Designing a helical minibinder for the flagellar chaperone FliS

How does a small protein cover a greasy patch that has charged and polar groups along its border? Burying nonpolar surface is generally favorable, but taking water away from a charge is costly unless a partner replaces it. This is the problem posed by a site on FliS, a flagellar secretion chaperone from Gammaproteobacteria, where helices and nearby loops present leucine, methionine and tryptophan alongside acidic residues. Nothing here is measured in a laboratory: every structure is predicted, and every effect is judged by computation.

Target sequence: MTTNQTMTSDVKAPILQEYNRNPDTESKLADNPSKTILLLLQGVVDKGNLAKVCHQSNALVEKGFHLGRMTTILDALRDRLSMSENTPLAYDLDELYRYADKSIQEAVFEKDCFYLDSAIEILTEVRDAWLEMMHQTGQLADNG

Starting binder, 67 residues: MASLEELVARLRFLLRNGDDPKDVEEVLSALQAIAEEAKNRRARIIALIYLYFIEINAEEKKKKKKD

Modelled complex:
Amino acid sequence: MTTNQTMTSDVKAPILQEYNRNPDTESKLADNPSKTILLLLQGVVDKGNLAKVCHQSNALVEKGFHLGRMTTILDALRDRLSMSENTPLAYDLDELYRYADKSIQEAVFEKDCFYLDSAIEILTEVRDAWLEMMHQTGQLADNG
Amino acid sequence: MASLEELVARLRFLLRNGDDPKDVEEVLSALQAIAEEAKNRRARIIALIYLYFIEINAEEKKKKKKD
Repeated sequence: MTTNQTMTSDVKAPILQEYNRNPDTESKLADNPSKTILLLLQGVVDKGNLAKVCHQSNALVEKGFHLGRMTTILDALRDRLSMSENTPLAYDLDELYRYADKSIQEAVFEKDCFYLDSAIEILTEVRDAWLEMMHQTGQLADNG
Repeated sequence: MASLEELVARLRFLLRNGDDPKDVEEVLSALQAIAEEAKNRRARIIALIYLYFIEINAEEKKKKKKD
């Protein structure tokens, strides 16, 4: 019998997830910076939507887990800005990401979804703009 | 003042038909103006993201041309 919902394996999942997110996968994504940024943006939006479902279902531990993942993805997005040579643009974009991160932190103990919705909306608008540019430049694969 | 929709159309045209430096600079300057002056958050985000996208792709072209 397969062990569904075993706490031992799922509790150790952060270590296994860190292994599954390991450098080999990130190295392949680094060969296509535009696709890498799209995947990070899609991921942070997906985690935001999951956090909202958890909030509405009163699954607060799972909500916090997804919010933490959003922060990790935002950190990766902000790290990629430091690789840019255009400092004023990087500053303005980082301010945008910092605002989203602050909204995620405010959402942790929020009773309604005001701050969580704000973070999701900002990050969705960023993802949509990035996706649009990939469309217009012909960089989207069939997995678009 | 050129709208964001007009700038997107101009950018699409330039990316498909050529990269005249003057035309590209005009689009970049207009995007920067929107990023600095827009009161609409969505328009500002779009302008900032388009500028960043162009920078990332220009850096990749420089790396490939050196090969």

The binder meets the target mainly through its third helix. At the start, its Ile45, Leu48, Ile49, Tyr52 and Phe53 lie against largely nonpolar surface, while its Arg41 and Arg44 form salt bridges with target carboxylates. Each candidate carries substitutions in the binder and is compared with the template, the best design up to that point.

1. What does F53I, in the third helix, do? It ranks far lower, and the template stays. The binder's Phe53 rests against the target's Trp130, Met133, Met134 and Thr137, whereas the isoleucine candidate cannot be placed reliably on the target. A short, branched side chain probably cannot cover the surface that a flat aromatic ring spans.

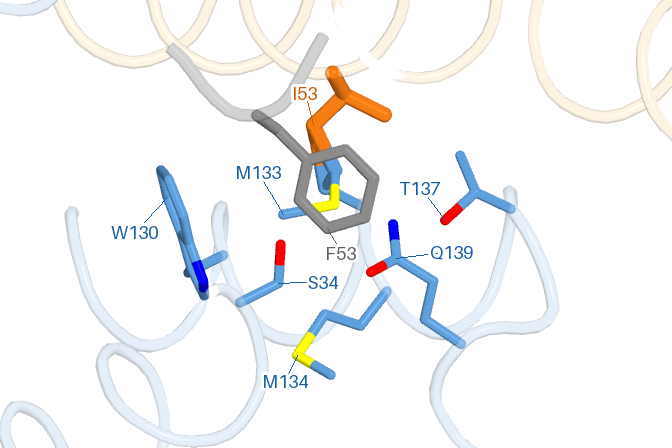
F53I near the target's Trp130, Met133, Met134 and Thr137, with the old side chain in gray, the new one in orange and target residues in blue. Here and below, any dashes link polar atoms that lie close in one sampled model; the text counts only contacts that most of the models share.

2. How does the third helix take I45L with I56L? The pair is predicted to be tolerated, with no gain, and is not kept. Binder position 45 still touches the target's Glu125 and Val126 but trades Leu96 for Ala129. Position 56 keeps the target's Trp130 and loses Pro33, and the binder's Arg41 loses its salt bridge to target Glu121. Both sites appear to accept a different shape of similar size and greasiness.

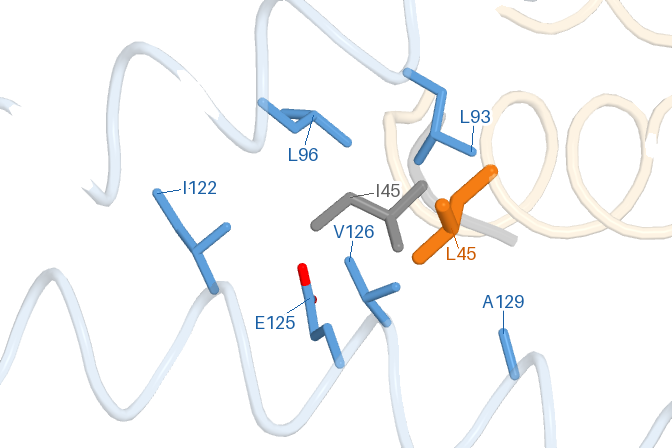
I45L with the target's Leu96, Glu125, Val126 and Ala129.

3. What follows from combining R16I with F53L? The calculation strongly disfavors this candidate, and it is dropped. The binder's Arg16, in the first helix, only grazes the target's Gln136 in the template, and after the substitutions no dependable complex emerges. Loss of the Phe53 ring is the likelier cause, given candidate 1, though the two effects are not separated.

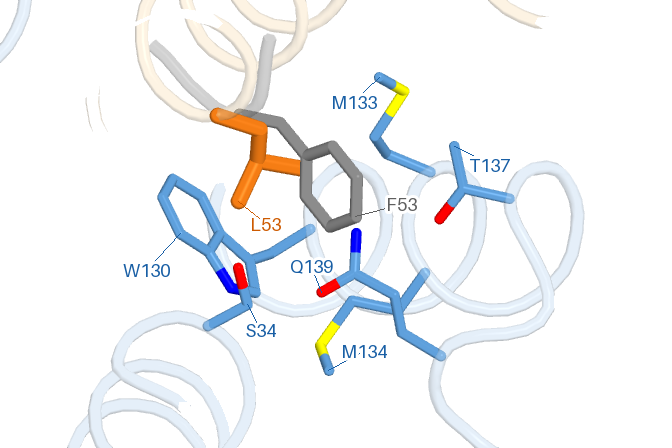
F53L beside the target's Trp130, Met133, Met134 and Thr137.

4. What happens with N57L, further along the third helix? It ranks higher and becomes the template. The binder's Asn57 hydrogen-bonds to the target's Ser34 and Gln139, while leucine makes no lasting contact. Elsewhere, the binder's Ile49 picks up target Met133 and lets go of Val126, and its Phe53 loses target Trp130. These contacts do not explain the gain, although leucine's greater preference for helices may contribute.

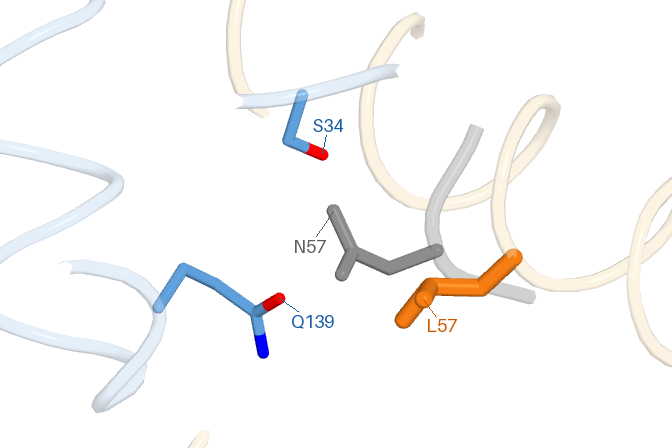
N57L with the target's Ser34 and Gln139.

5. Does removing a hydroxyl through Y50F matter? It is predicted to diminish binding, so tyrosine stays. The binder's Tyr50 leans on the target's Met133, and phenylalanine keeps that contact while adding Gln136. The contacts give no clear reason for the decline, and they show that touching more of the target need not improve a design.

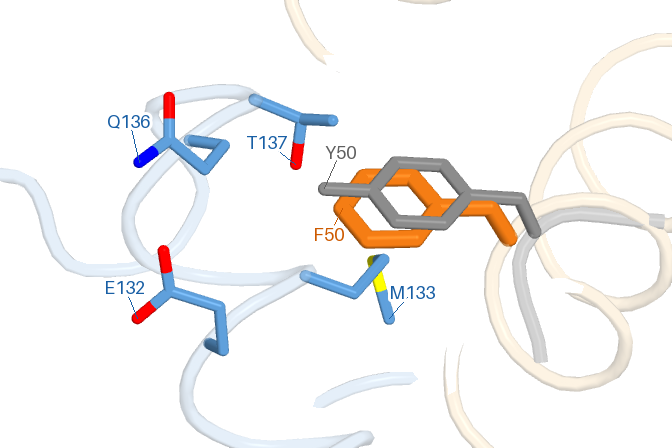
Y50F near the target's Glu132, Met133, Gln136 and Thr137.

6. How does L15E fare alongside F53L? The pair is predicted to be severely damaging and is discarded. In the template, the binder's Leu15 brushes the target's Thr137, and its Phe53 lies against target Met133, Thr137 and Gln139. The candidate has no trustworthy bound arrangement. A new charge beside this patch could hurt, but the recurring feature is the missing ring at position 53.

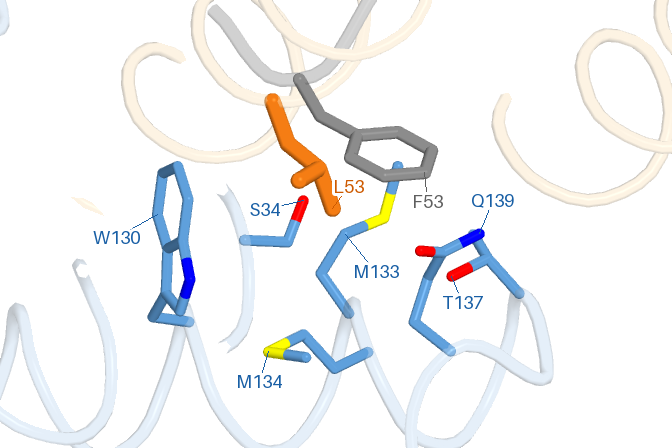
F53L among the target's Trp130, Met133, Thr137 and Gln139.

7. What is the effect of L51I with E55P? This candidate ranks far below the template, which stands. The binder's Leu51 sits against the target's Leu89, and its Glu55 lightly meets target Thr87 and Leu89. With both replaced, the binding position becomes uncertain. Proline lacks a backbone amide hydrogen and may disrupt the third helix here, though the isoleucine could share the blame.

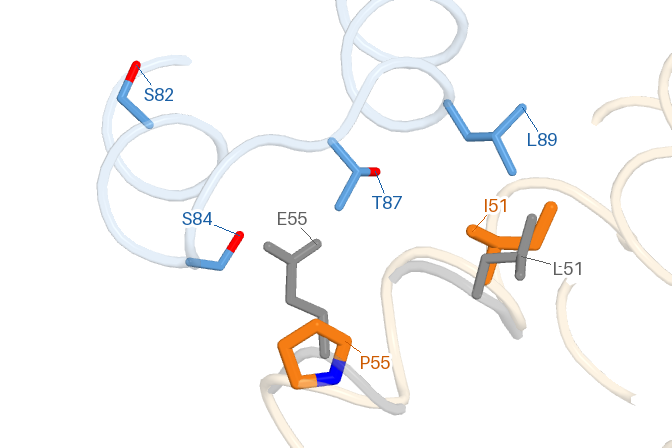
E55P and L51I with the target's Ser82, Ser84, Thr87 and Leu89.

8. What about I34V, in the second helix? The ranking is essentially unchanged, and the substitution is not adopted. Neither isoleucine nor valine at this binder position holds a contact with the target. The modelled binder shifts on the site, but trimming a carbon away from the interface brings no evident benefit or cost.

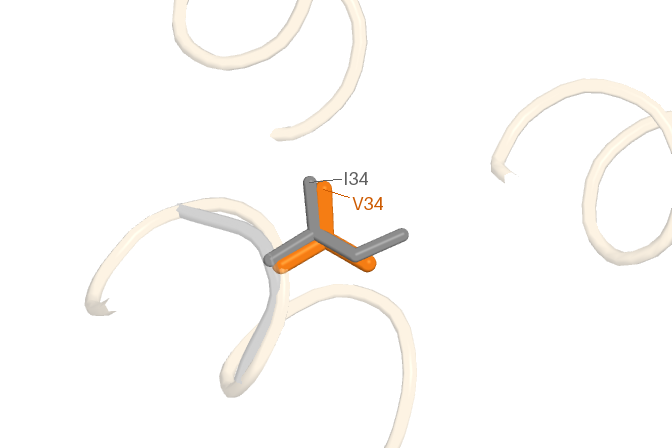
I34V, with the old binder laid onto the new pose and no target residue near enough to draw.

9. Do R42H and E60A, both in the third helix, make a difference? They are predicted to be tolerated, and the template is retained. The binder's Arg42 has no persistent partner, and histidine only skims the target's Glu125. Alanine at binder position 60 gives up the contact that glutamate makes with target Pro33. Both charges seem to be peripheral to the interface.

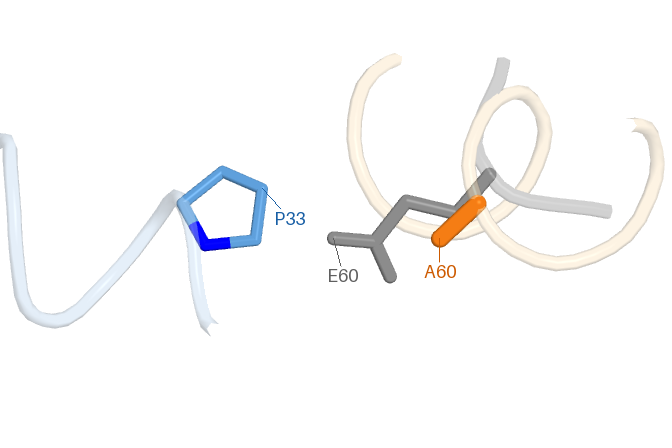
E60A next to the target's Pro33.

10. Where does I49L with E55S leave the design? The pair is predicted to destabilize the complex greatly and is set aside. The binder's Ile49 nestles against the target's Ala129, Trp130 and Met133, while its Glu55 has only glancing contacts. The candidate yields no convincing docked structure. Leucine's different branching may fit this central spot poorly, but serine is also a weaker helix former than glutamate, so either could be responsible.

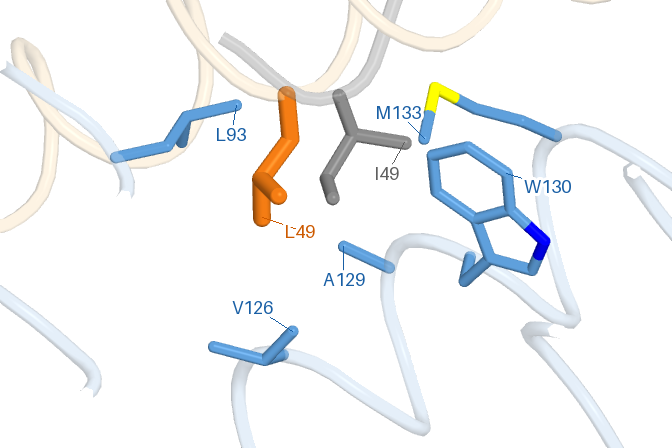
I49L with the target's Leu93, Val126, Ala129, Trp130 and Met133.

11. What does Y52V do in the middle of the third helix? The calculation disfavors it, and tyrosine remains. The binder's Tyr52 reaches the target's Ile37, Leu81, Leu93 and Trp130, whereas valine retains only Leu81 and Trp130. Valine is nonpolar too, so the likely shortcoming is size: it leaves part of this hydrophobic pocket unfilled.

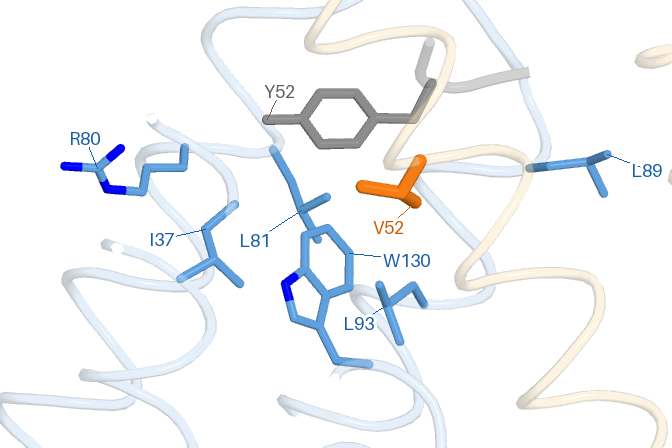
Y52V amid the target's Ile37, Leu81, Leu93 and Trp130.

12. And Y52G together with E55V? This candidate ranks much lower and is not carried forward. No credible complex is predicted. Glycine removes the whole side chain that the binder sets against the target's Ile37, Leu81, Leu93 and Trp130, and it tends to loosen helices. That fits the size argument from candidate 11, although valine at binder position 55 may add to the loss.

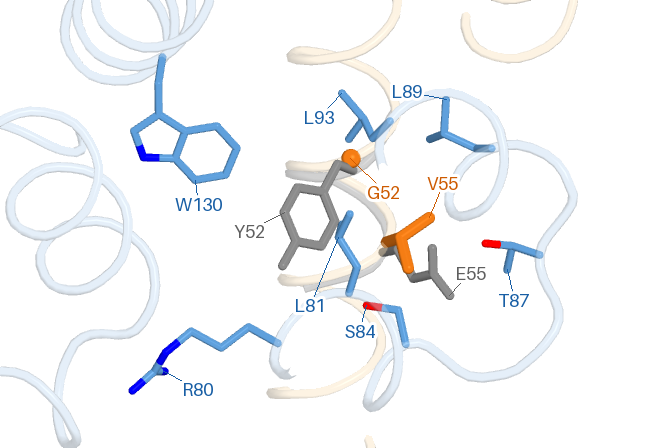
Y52G and E55V with the target's Leu81, Ser84, Thr87, Leu89, Leu93 and Trp130.

13. How do R12Y and L51A perform together? They are predicted to diminish binding sharply, leaving the template in place. From the first helix, the binder's Arg12 hydrogen-bonds to both the side chain and the backbone of the target's Gln136, while its Leu51 touches target Leu89. The candidate cannot be positioned with confidence, so the cost cannot be traced to either site.

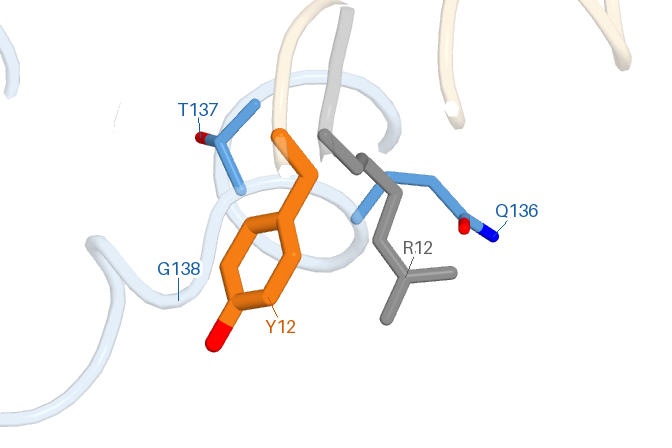
R12Y near the target's Gln136, Thr137 and Gly138, with the candidate laid onto the earlier design's pose.

14. What comes of R12F with Y50P? The candidate ranks about level with the template and does not replace it. Phenylalanine at binder position 12 swaps the hydrogen bonds to target Gln136 for packing against Met133, Gln136 and Thr137. Proline at position 50 still touches target Met133, and the binder's Phe53 regains target Trp130 and Met134. New packing may offset the usual cost of a helical proline; in this combination, neither Arg12 nor Tyr50 is indispensable.

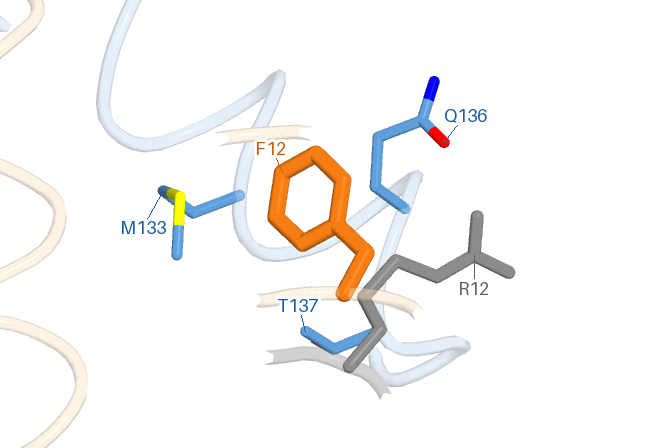
R12F against the target's Met133, Gln136 and Thr137.

15. What is the result of L28K, in the second helix, with K62R, late in the third? The pair is predicted to boost binding greatly and becomes the template. Neither binder position has a sustained target contact before or after, so direct contacts cannot account for this. Added positive charge might suit the acidic site, or the binder's own fold might benefit. Neither substitution can be credited alone.

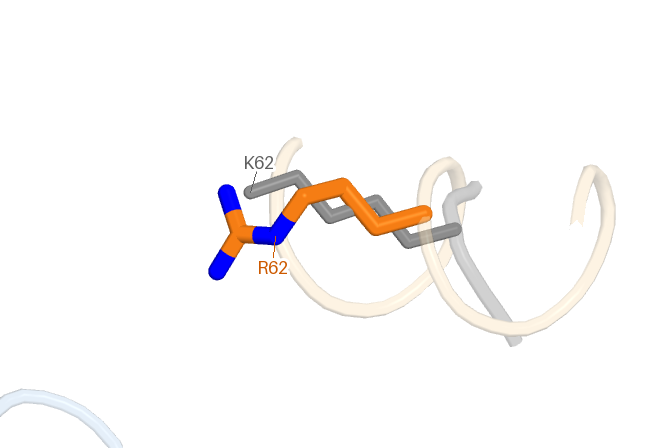
K62R, with no target residue close enough to be drawn.

16. How does the amide introduced by E55N compare with the acid? It ranks lower, so glutamate is kept. The binder's Glu55 just reaches the target's Ser84 and Leu89, and asparagine makes similarly faint contact with Asn86 and Leu89. The contacts explain little. Every replacement tried here is a poorer helix former than glutamate, which suggests a role in supporting the helix, though only this one is tested alone.

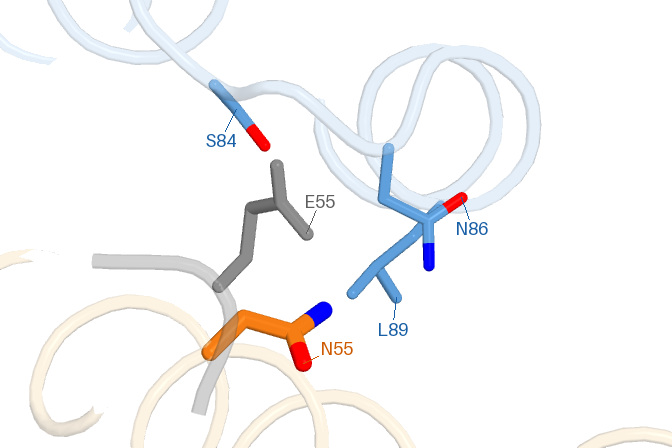
E55N near the target's Ser84, Asn86 and Leu89.

17. What do Y50L and E59D bring to the third helix? They are heavily disfavored by the calculation and are left behind. Leucine at binder position 50 keeps the target's Met133, but the binder's Ile49 loses it. The shorter aspartate at position 59 gives up a faint touch on target Met83. Other contacts appear, including a hydrogen bond from binder Glu55 to target Ser84, so the size of the drop remains unexplained.

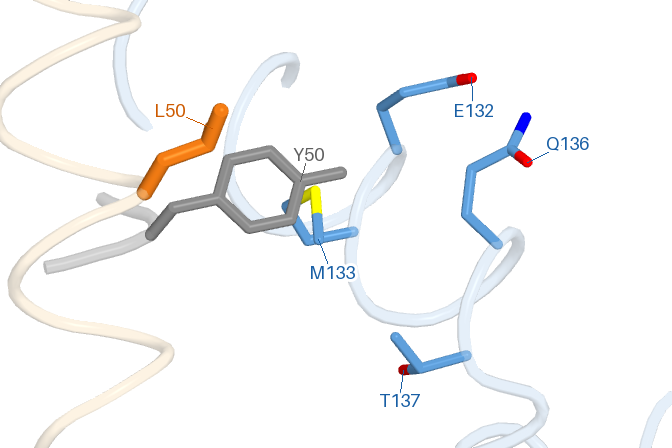
Y50L with the target's Glu132, Met133, Gln136 and Thr137.

18. How does L15M work with L51K? The pair is predicted to be advantageous and becomes the template. Methionine at binder position 15 rests on the target's Thr137, as leucine does, while lysine at position 51 gives up target Leu89. The binder's Gln32 gains a hydrogen bond to target Asp92, its Tyr52 gains one to the backbone of target Arg80, and its Ile49 reaches target Leu93. A subtle reseating may underlie the gain, which belongs to the pair.

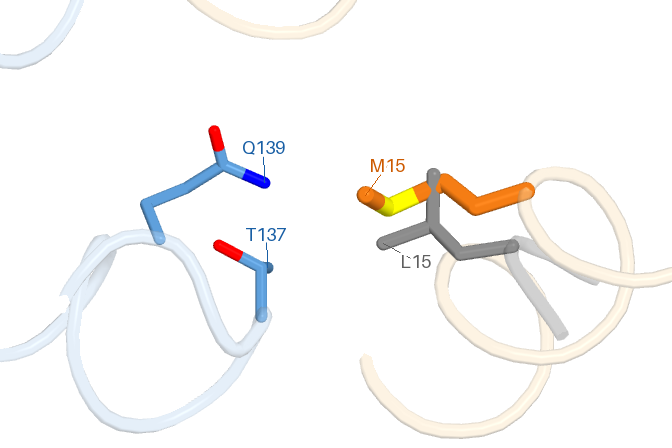
L15M beside the target's Thr137 and Gln139.

The best design overall carries L15M, L28K, L51K, N57L and K62R. It ranks far above the starting binder, and its interface is predicted with confidence.

Final sequence: MASLEELVARLRFLMRNGDDPKDVEEVKSALQAIAEEAKNRRARIIALIYKYFIEILAEEKRKKKKD

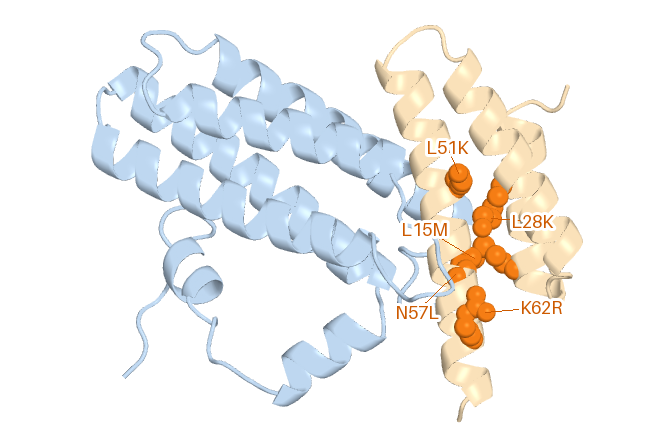
The whole final complex, with the target in pale blue, the binder in pale orange and side chains that differ from the start as orange spheres.

What does FliS want from a binder? The predictions favor a helix with large aromatic side chains at its center: Tyr52 in the pocket formed by the target's Ile37, Leu81, Leu93 and Trp130, and Phe53 across target Trp130, Met133 and Thr137. Around these, the binder's Ile45, Leu48, Ile49 and Ile56 supply aliphatic packing. Leucine is tolerated at positions 45 and 56 together, while isoleucine is the safer choice at 49.

At the border, the favored design pairs its Arg41 with the target's Glu121 and Glu125, and its Arg44 with target Asp92 and Glu95, although neither arginine is tested by substitution. Its Arg12, Gln32 and Glu59 add hydrogen bonds. The calculations also favor leucine at binder position 57, Lys28 with Arg62, and Met15 with Lys51, even though most of these make no steady contact with the target.

The predictions argue against shrinking the rings at binder positions 52 and 53, against replacing Glu55 with a weaker helix former, and against phenylalanine in place of Tyr50. They favor preserving the aromatic core and seeking gains at the edges and away from the interface.